Substitutions at the interface of a nanobody with a MerR HTH family regulatory protein

The starting design is a 124-residue nanobody that sits across a largely helical surface of its target, a MerR HTH family regulatory protein from Flavobacteriaceae. All structures and binding effects here come from computer models, and none has been measured.

Target sequence: MSQEELIAVTTFCTSHNIEVTFIRELAAYDLVEIINRDKEEFFCSSHLPEVEKMMRLYYDLEINMEGLNAVHHLLKRIDELQHEVTRLRNRLP

Starting design: QVQLVESGGGLVQAGGSLRLSCAASGRTDSPDIMGWFRQAPGKEREFVAAILTSEDIAYYADSVKGRFTISRDNAKNTVYLQMNSLKPEDTAVYYCAAFRADSRSDSGPIDMYWGQGTQVTVSS

Computed backbone of the complex, before any changes:
Amino acid sequence: MSQEELIAVTTFCTSHNIEVTFIRELAAYDLVEIINRDKEEFFCSSHLPEVEKMMRLYYDLEINMEGLNAVHHLLKRIDELQHEVTRLRNRLP
Amino acid sequence: QVQLVESGGGLVQAGGSLRLSCAASGRTDSPDIMGWFRQAPGKEREFVAAILTSEDIAYYADSVKGRFTISRDNAKNTVYLQMNSLKPEDTAVYYCAAFRADSRSDSGPIDMYWGQGTQVTVSS
Repeated sequence: MSQEELIAVTTFCTSHNIEVTFIRELAAYDLVEIINRDKEEFFCSSHLPEVEKMMRLYYDLEINMEGLNAVHHLLKRIDELQHEVTRLRNRLP
Repeated sequence: QVQLVESGGGLVQAGGSLRLSCAASGRTDSPDIMGWFRQAPGKEREFVAAILTSEDIAYYADSVKGRFTISRDNAKNTVYLQMNSLKPEDTAVYYCAAFRADSRSDSGPIDMYWGQGTQVTVSS
């Protein structure tokens, strides 16, 4: 993969008209990694689609962070099960 | 469309138990995740519990762990919330929720459905 690009937390939040505390709360639940450089907060651009999905869940569905965490993990579990099905199929003679 | 029908709410004394039910119905698709949220007057809706409909993987809010158990009956497309050791702070309207996940798309729409809610009141 190429060198990972970084997205400033403040730039992301400004462009979406949301509070920076949202991203910090995600980080507290280990849902996003914050990278500190030069006294600014960043996250990897490769995670942008996932962060945007979590933003939609939180703001559009108006559920608390604990609910977002639960739904996120269950959705990840669904994805893992689907990948396992694919892996098993690829092992068939 | 998924339709959700809750039942089992009511008035109970602190320390008591209630069992909530949520039956899901729809023409073609079963939800991938079903769960419970609750909302007390003047507070935000908060997560209680959720379960995958495909296997027994459940997730609970910290405030209810050890007291509440979510379970499913796939033959009836129904999930249950067994609430034990109830406290007055559990008083809320409990909403059933269902997710039809387009979860393989990080940017895709999210189909989420809510029931009408059932009142749980825990007296001291």

Numbering is sequential along each chain, without an antibody scheme. Binder D32 and I33 in CDR1, L52 and Y59 in CDR2, and F99 in CDR3 cover a hydrophobic strip formed by target A70, V71, L74, L75 and I78. Binder E55 forms a salt bridge with target R77, and binder I110 lies against target K53 and L57. Framework residues F37, F47 and W114 meet the target around loop residues I63 and N64. Each variant is made from, and compared with, the best design so far, called the parent sequence.

The first variant is D32→E + Y59→W + F99→V, at positions that touch target I78, A70 and V71, respectively. It is predicted to weaken binding greatly. The model yields no reliable placement for the binder, so contacts cannot explain the loss.

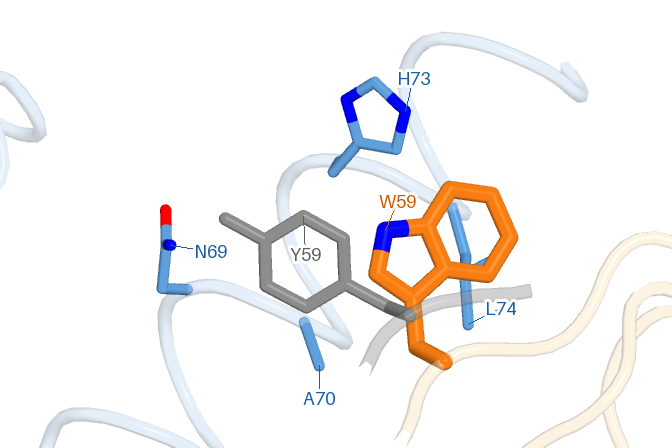
Y59→W near target N69, A70, H73 and L74, with the old side chain gray, the new one orange and target residues blue. These views use one predicted model apiece and draw its polar contacts as dashes; the discussion ignores those that don't recur across predictions.

I51→F + S54→Y replaces CDR2 residues that only graze target L74 and L81, respectively. Predicted binding is about the same, and the parent sequence stays. F51 remains peripheral, while Y54 rests on target I78 and L81. Binder L52 and I57 lose contacts with that helix, which may offset the gain.

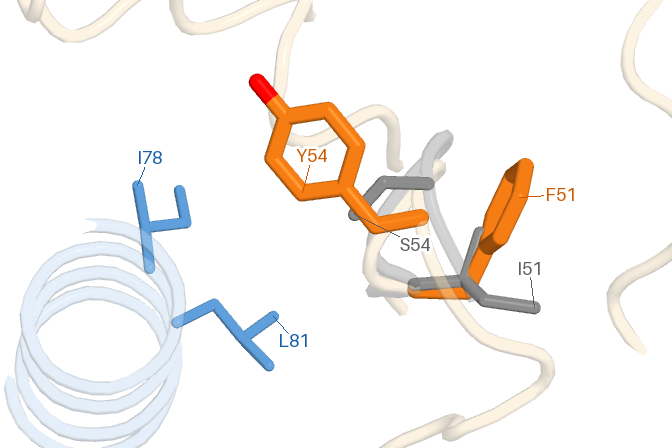
S54→Y and I51→F, shown with target I78 and L81.

In CDR3, D106→S + S107→A + G108→S alters a stretch near target P49, E50, K53 and R56, where binder S107 makes a backbone hydrogen bond to target R56. The variant leaves predicted binding essentially unchanged and is not kept. S106 brushes target K53 and the other two residues make no lasting contact, suggesting that the hydrogen bond contributes little.

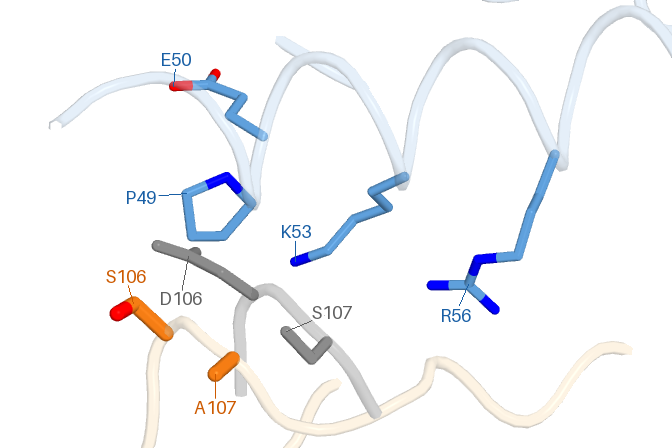
D106→S and S107→A beside target P49, E50, K53 and R56.

I33→T + D102→K + G108→A changes an isoleucine that covers target L74, L75 and I78, an aspartate with no stable contact, and a glycine at the edge of target R56. The combination is predicted to weaken binding. No dependable pose emerges, though a polar threonine would plausibly suit the hydrophobic strip less well than isoleucine.

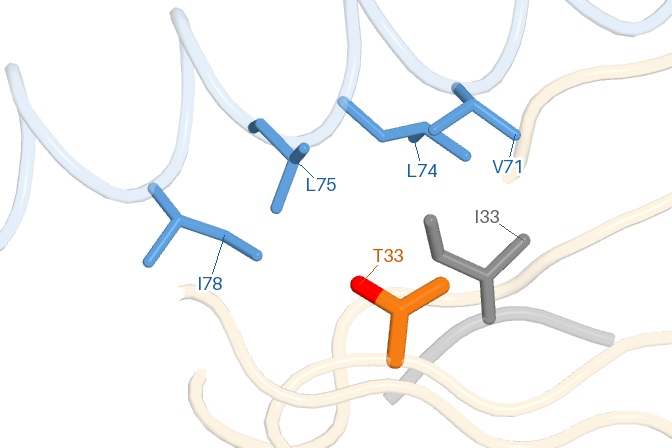
I33→T with target V71, L74, L75 and I78.

I33→V + F99→M + R104→I alters the same isoleucine, the phenylalanine on target V71, and an arginine without a steady partner. Predicted binding hardly moves, and the starting design remains the parent sequence. V33 retains only target L74, but M99 reaches target L57, V71 and L75, and I104 also meets target L75. The added CDR3 coverage may compensate for the smaller valine.

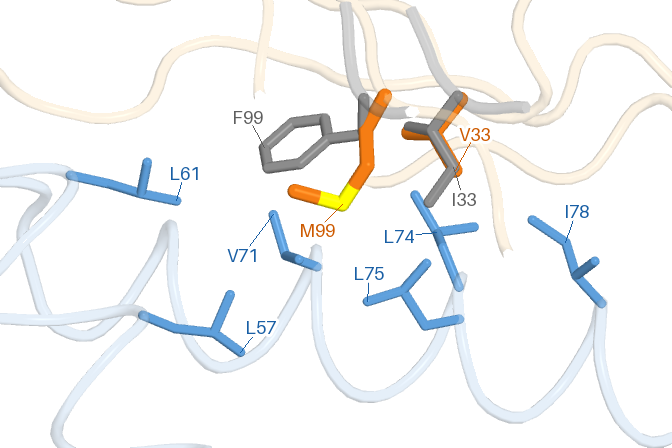
I33→V and F99→M among target L57, L61, V71, L74, L75 and I78.

I57→T + R104→Y replaces an isoleucine lying against target R77 and the same unengaged arginine. It is predicted to strengthen binding, and both substitutions are carried forward. T57 touches target L74, while Y104 lies on target K53, L57 and L75. The aromatic ring probably helps by covering nonpolar surface across two helices, although its effect cannot be separated from that of T57.

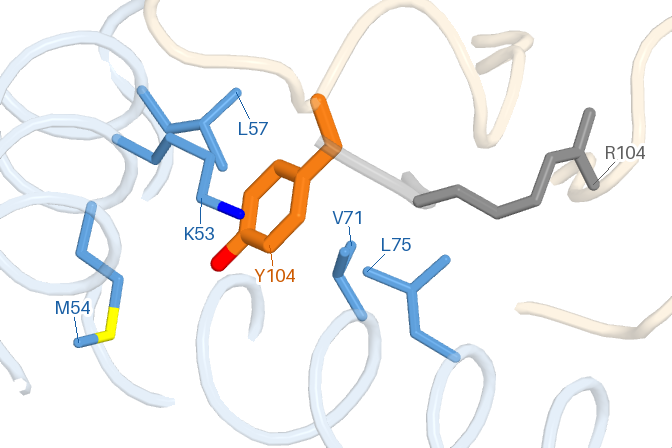
R104→Y near target K53, L57 and L75, with the old binder overlaid on the new pose.

From this parent sequence, T57→M + Y59→R + Y104→D changes both new residues and a tyrosine now resting on target A70, H73 and L74. The variant is predicted to weaken binding. M57 touches target L74 and R77, and R59 keeps the tyrosine's partners, but D104 disengages. A short, charged side chain is probably a poor replacement for a ring lying on leucines.

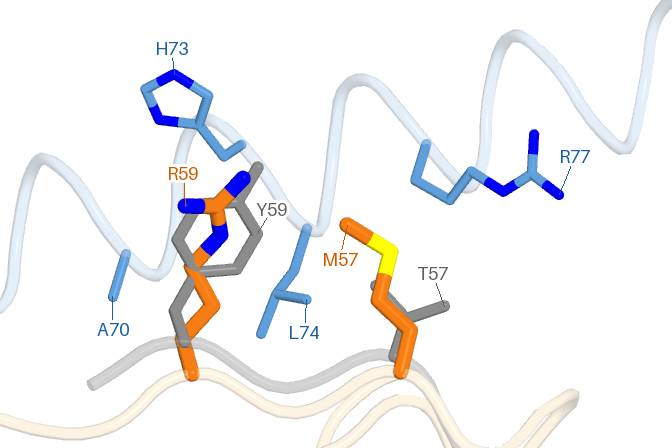
Y59→R and T57→M beside target A70, H73, L74 and R77.

I33→A + I51→Q + F99→T affects the center of the interface, where I33 covers target L74 and L75, I51 grazes target L74, and F99 covers target V71 and L75. Weaker binding is predicted. A33 keeps only target L74, Q51 has no stable partner, and T99 just reaches target L75. The binder shifts, consistent with too little hydrophobic bulk remaining to seat it on the strip.

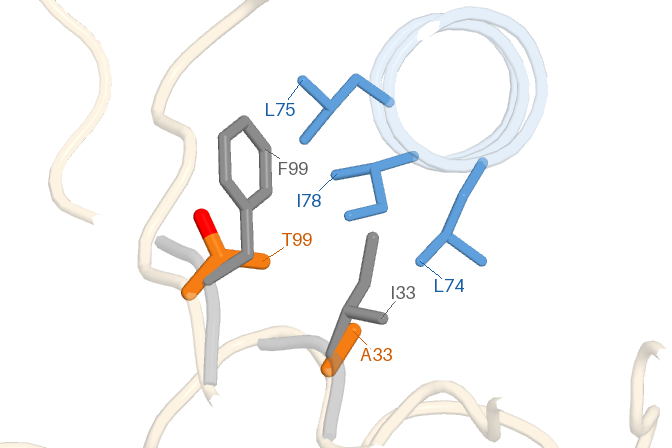
I33→A and F99→T near target L74, L75 and I78, with the old binder superposed on the new pose.

L52→Y + F99→Y + Y104→N replaces the leucine on target L74, R77 and I78, along with the two CDR3 rings that share target L75. This is also predicted to weaken binding. Y52 keeps the leucine's partners and adds a hydrogen bond to the backbone of target L74, but Y99 loses target V71, N104 disengages and the pose moves. The lost CDR3 packing may outweigh the new bond.

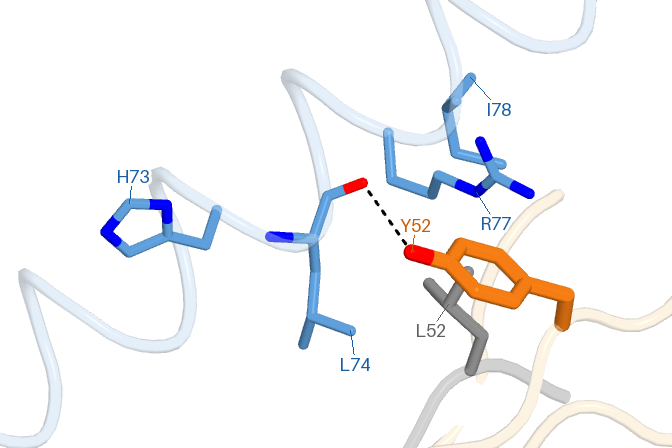
L52→Y with target H73, L74, R77 and I78.

F99→W + I110→Q enlarges the ring on target V71 and L75 and replaces an isoleucine now touching target R56, L57 and L61. The pair is predicted to weaken binding sharply. W99 keeps the same partners, whereas Q110 makes no lasting contact and binder Y104 loses target L57. Poorer hydrophobic coverage there is a likely cause, though the bulk of tryptophan may contribute.

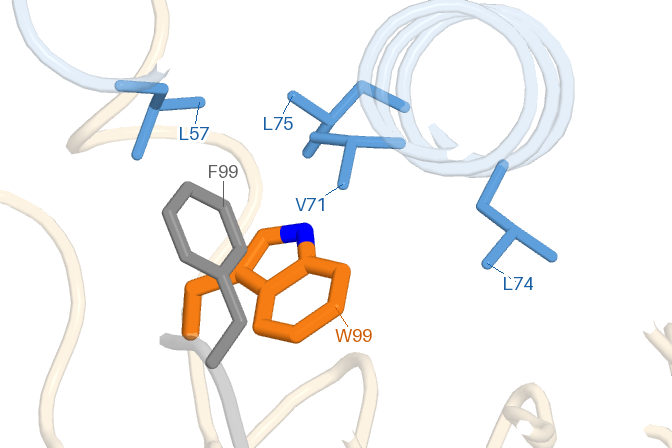
F99→W among target L57, V71, L74 and L75.

Y59→N + D106→E changes the tyrosine on target A70, H73 and L74 and an aspartate that skims target K53 and R56. Predicted binding is similar, and neither substitution is retained. N59 still meets target A70 and L74, and E106 stays peripheral, so position 59 appears not to require a ring.

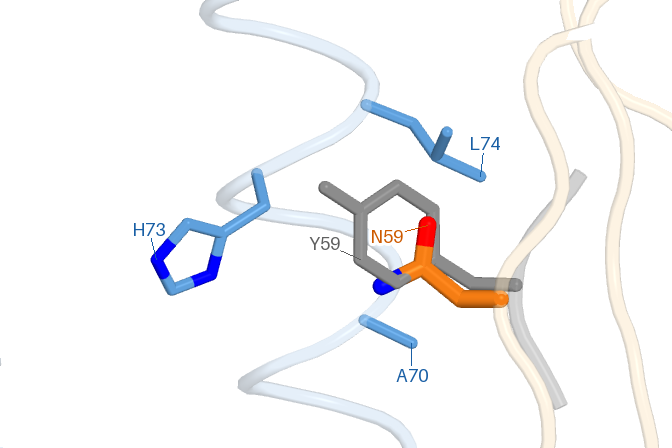
Y59→N beside target A70, H73 and L74.

I33→F + Y104→I puts a ring in place of the isoleucine on target L74 and L75, and an isoleucine in place of the ring on target K53, L57 and L75. The exchange is predicted to weaken binding. F33 touches only target L74, and I104 finds no steady partner. Isoleucine at 104 does reach the target in an earlier variant with V33 and M99, so its fit probably depends on its neighbors.

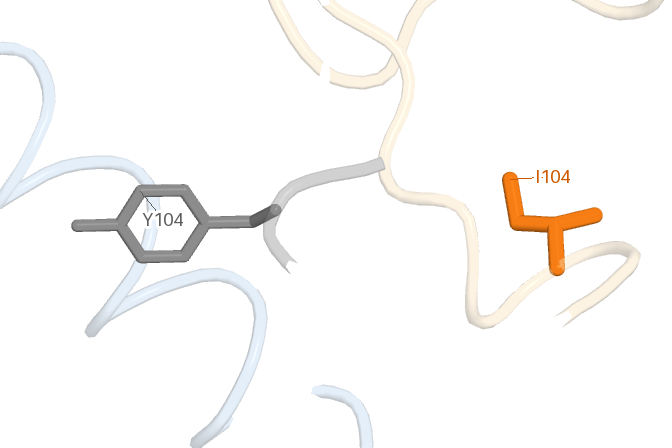
Y104→I, with the old binder overlaid on the new pose and no target residue near enough to draw.

D106→P + S107→G + M112→G replaces the aspartate skimming target K53 and R56, a serine now without stable contact, and a methionine on target L61 and I63. It is predicted to strengthen binding and becomes the parent sequence. P106 rests on target E50, while both glycines touch the target only lightly. Binder F99 gains target I63, binder I33 gains target V71, and binder Y104 moves to target I78, D79 and Q82. Proline restricts the backbone and glycine frees it, so together they may let CDR3 adopt a better-fitting shape.

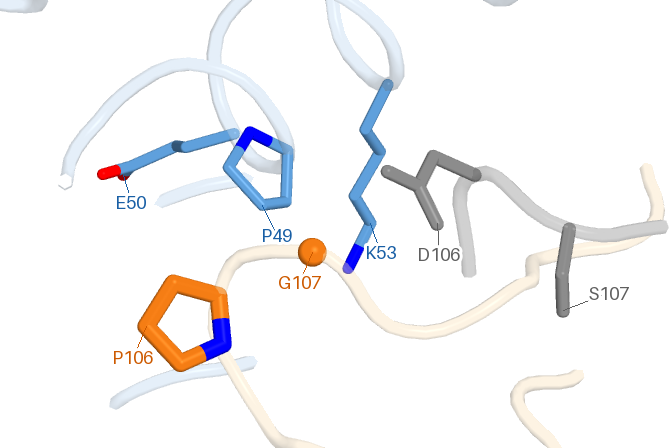
D106→P and S107→G near target P49, E50 and K53, with the old binder superposed on the new pose.

A50→G + A101→G + Y104→R changes alanines that graze target L74 and L75, respectively, and the relocated tyrosine. It is predicted to weaken binding substantially. G50 remains marginal and G101 loses contact, while R104 lies along target L75 and I78. Loss of the ring and added flexibility may both matter, but the contacts do not explain the size of the drop.

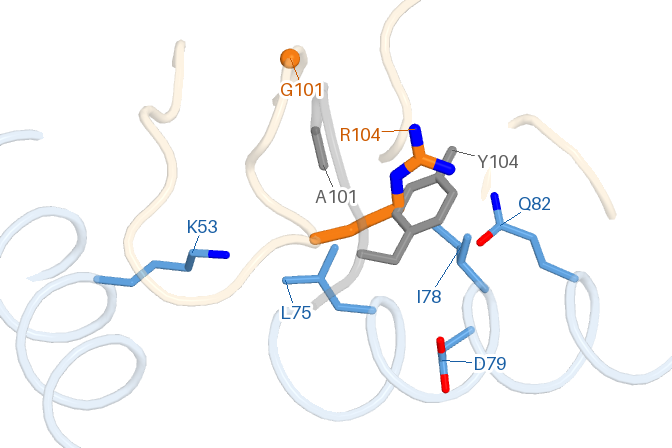
Y104→R and A101→G with target K53, L75, I78, D79 and Q82.

T57→G + Y59→W + G107→V alters two CDR2 residues that share target L74 and a glycine close to target P49, E50 and K53. Much weaker binding is predicted. G57 only brushes target L74, W59 keeps just target A70 and H73, and V107 disengages. The pose shifts and the salt bridge to target R77 breaks. Tryptophan may be too large here, or valine may disturb the CDR3 turn.

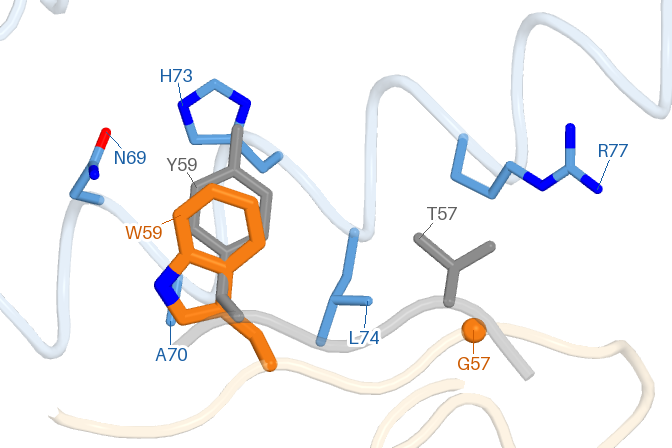
Y59→W and T57→G near target N69, A70, H73, L74 and R77.

Y104→R + I110→L replaces the tyrosine on target I78, D79 and Q82 and the isoleucine now on target K53, L57 and L75. The variant is predicted to weaken binding. R104 has no stable partner, L110 keeps only the two leucines, and binder P106 leaves target E50. CDR3 appears to be less firmly seated.

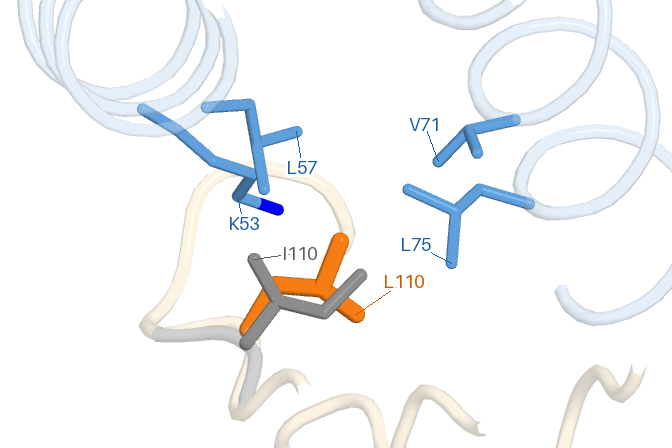
I110→L among target K53, L57, V71 and L75.

R100→E + Y104→R + D111→T changes the same tyrosine and two charged residues that make no lasting target contact. This too is predicted to weaken binding. Neither E100 nor R104 engages, T111 grazes target L61, and binder G108 loses its backbone hydrogen bond to target K53. Removal of the tyrosine is again a plausible cause, although it is not isolated.

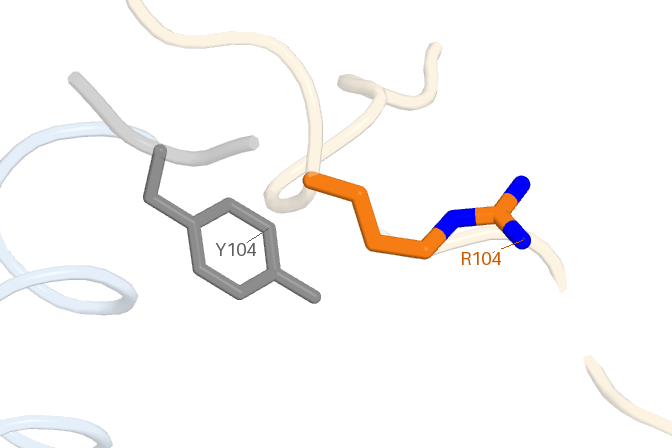
Y104→R, with the old binder overlaid on the new pose and no target residue within drawing range.

F99→L + S105→G replaces the ring on target I63 and V71 and a serine that makes a backbone hydrogen bond to target K53. Predicted binding is effectively unchanged, so the parent sequence stands. L99 still covers target V71, and G105 preserves the bond, which needs no side chain. These retained contacts probably account for the tolerance.

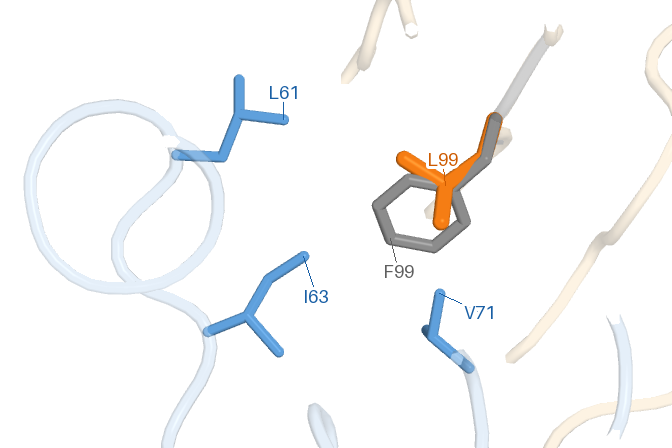
F99→L beside target L61, I63 and V71.

The best design overall carries I57→T + R104→Y + D106→P + S107→G + M112→G. It is predicted to bind far more strongly than the starting design, with moderate confidence in the modelled interface.

Final design: QVQLVESGGGLVQAGGSLRLSCAASGRTDSPDIMGWFRQAPGKEREFVAAILTSEDTAYYADSVKGRFTISRDNAKNTVYLQMNSLKPEDTAVYYCAAFRADSYSPGGPIDGYWGQGTQVTVSS

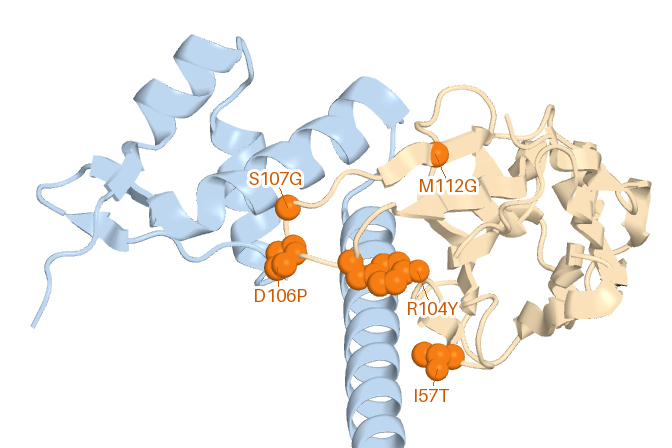
The final complex, with the target pale blue, the binder pale orange and side chains that differ from the start as orange spheres.

Against this target, the predictions favor hydrophobic coverage of target L57, V71, L74, L75 and I78 by binder I33, L52, F99 and I110. Medium aliphatic side chains suit binder positions 33, 52 and 110, while 99 accommodates phenylalanine, leucine or methionine. Around this core, framework F37, F47 and W114 hold the region around target I63 and N64, and acidic binder E55 pairs with target R77. The favored binder also has tyrosine at 104, together with T57, and a CDR3 containing P106, G107 and G112 whose backbone hydrogen-bonds to target K53.

Because every substitution comes in combination, the features to avoid are inferences. The predictions disfavor variants that replace binder Y104, put alanine, threonine or phenylalanine at 33, place tryptophan at 59, or make 110 polar. They also disfavor those that shrink binder position 99 to valine or threonine, or enlarge it to tyrosine or tryptophan.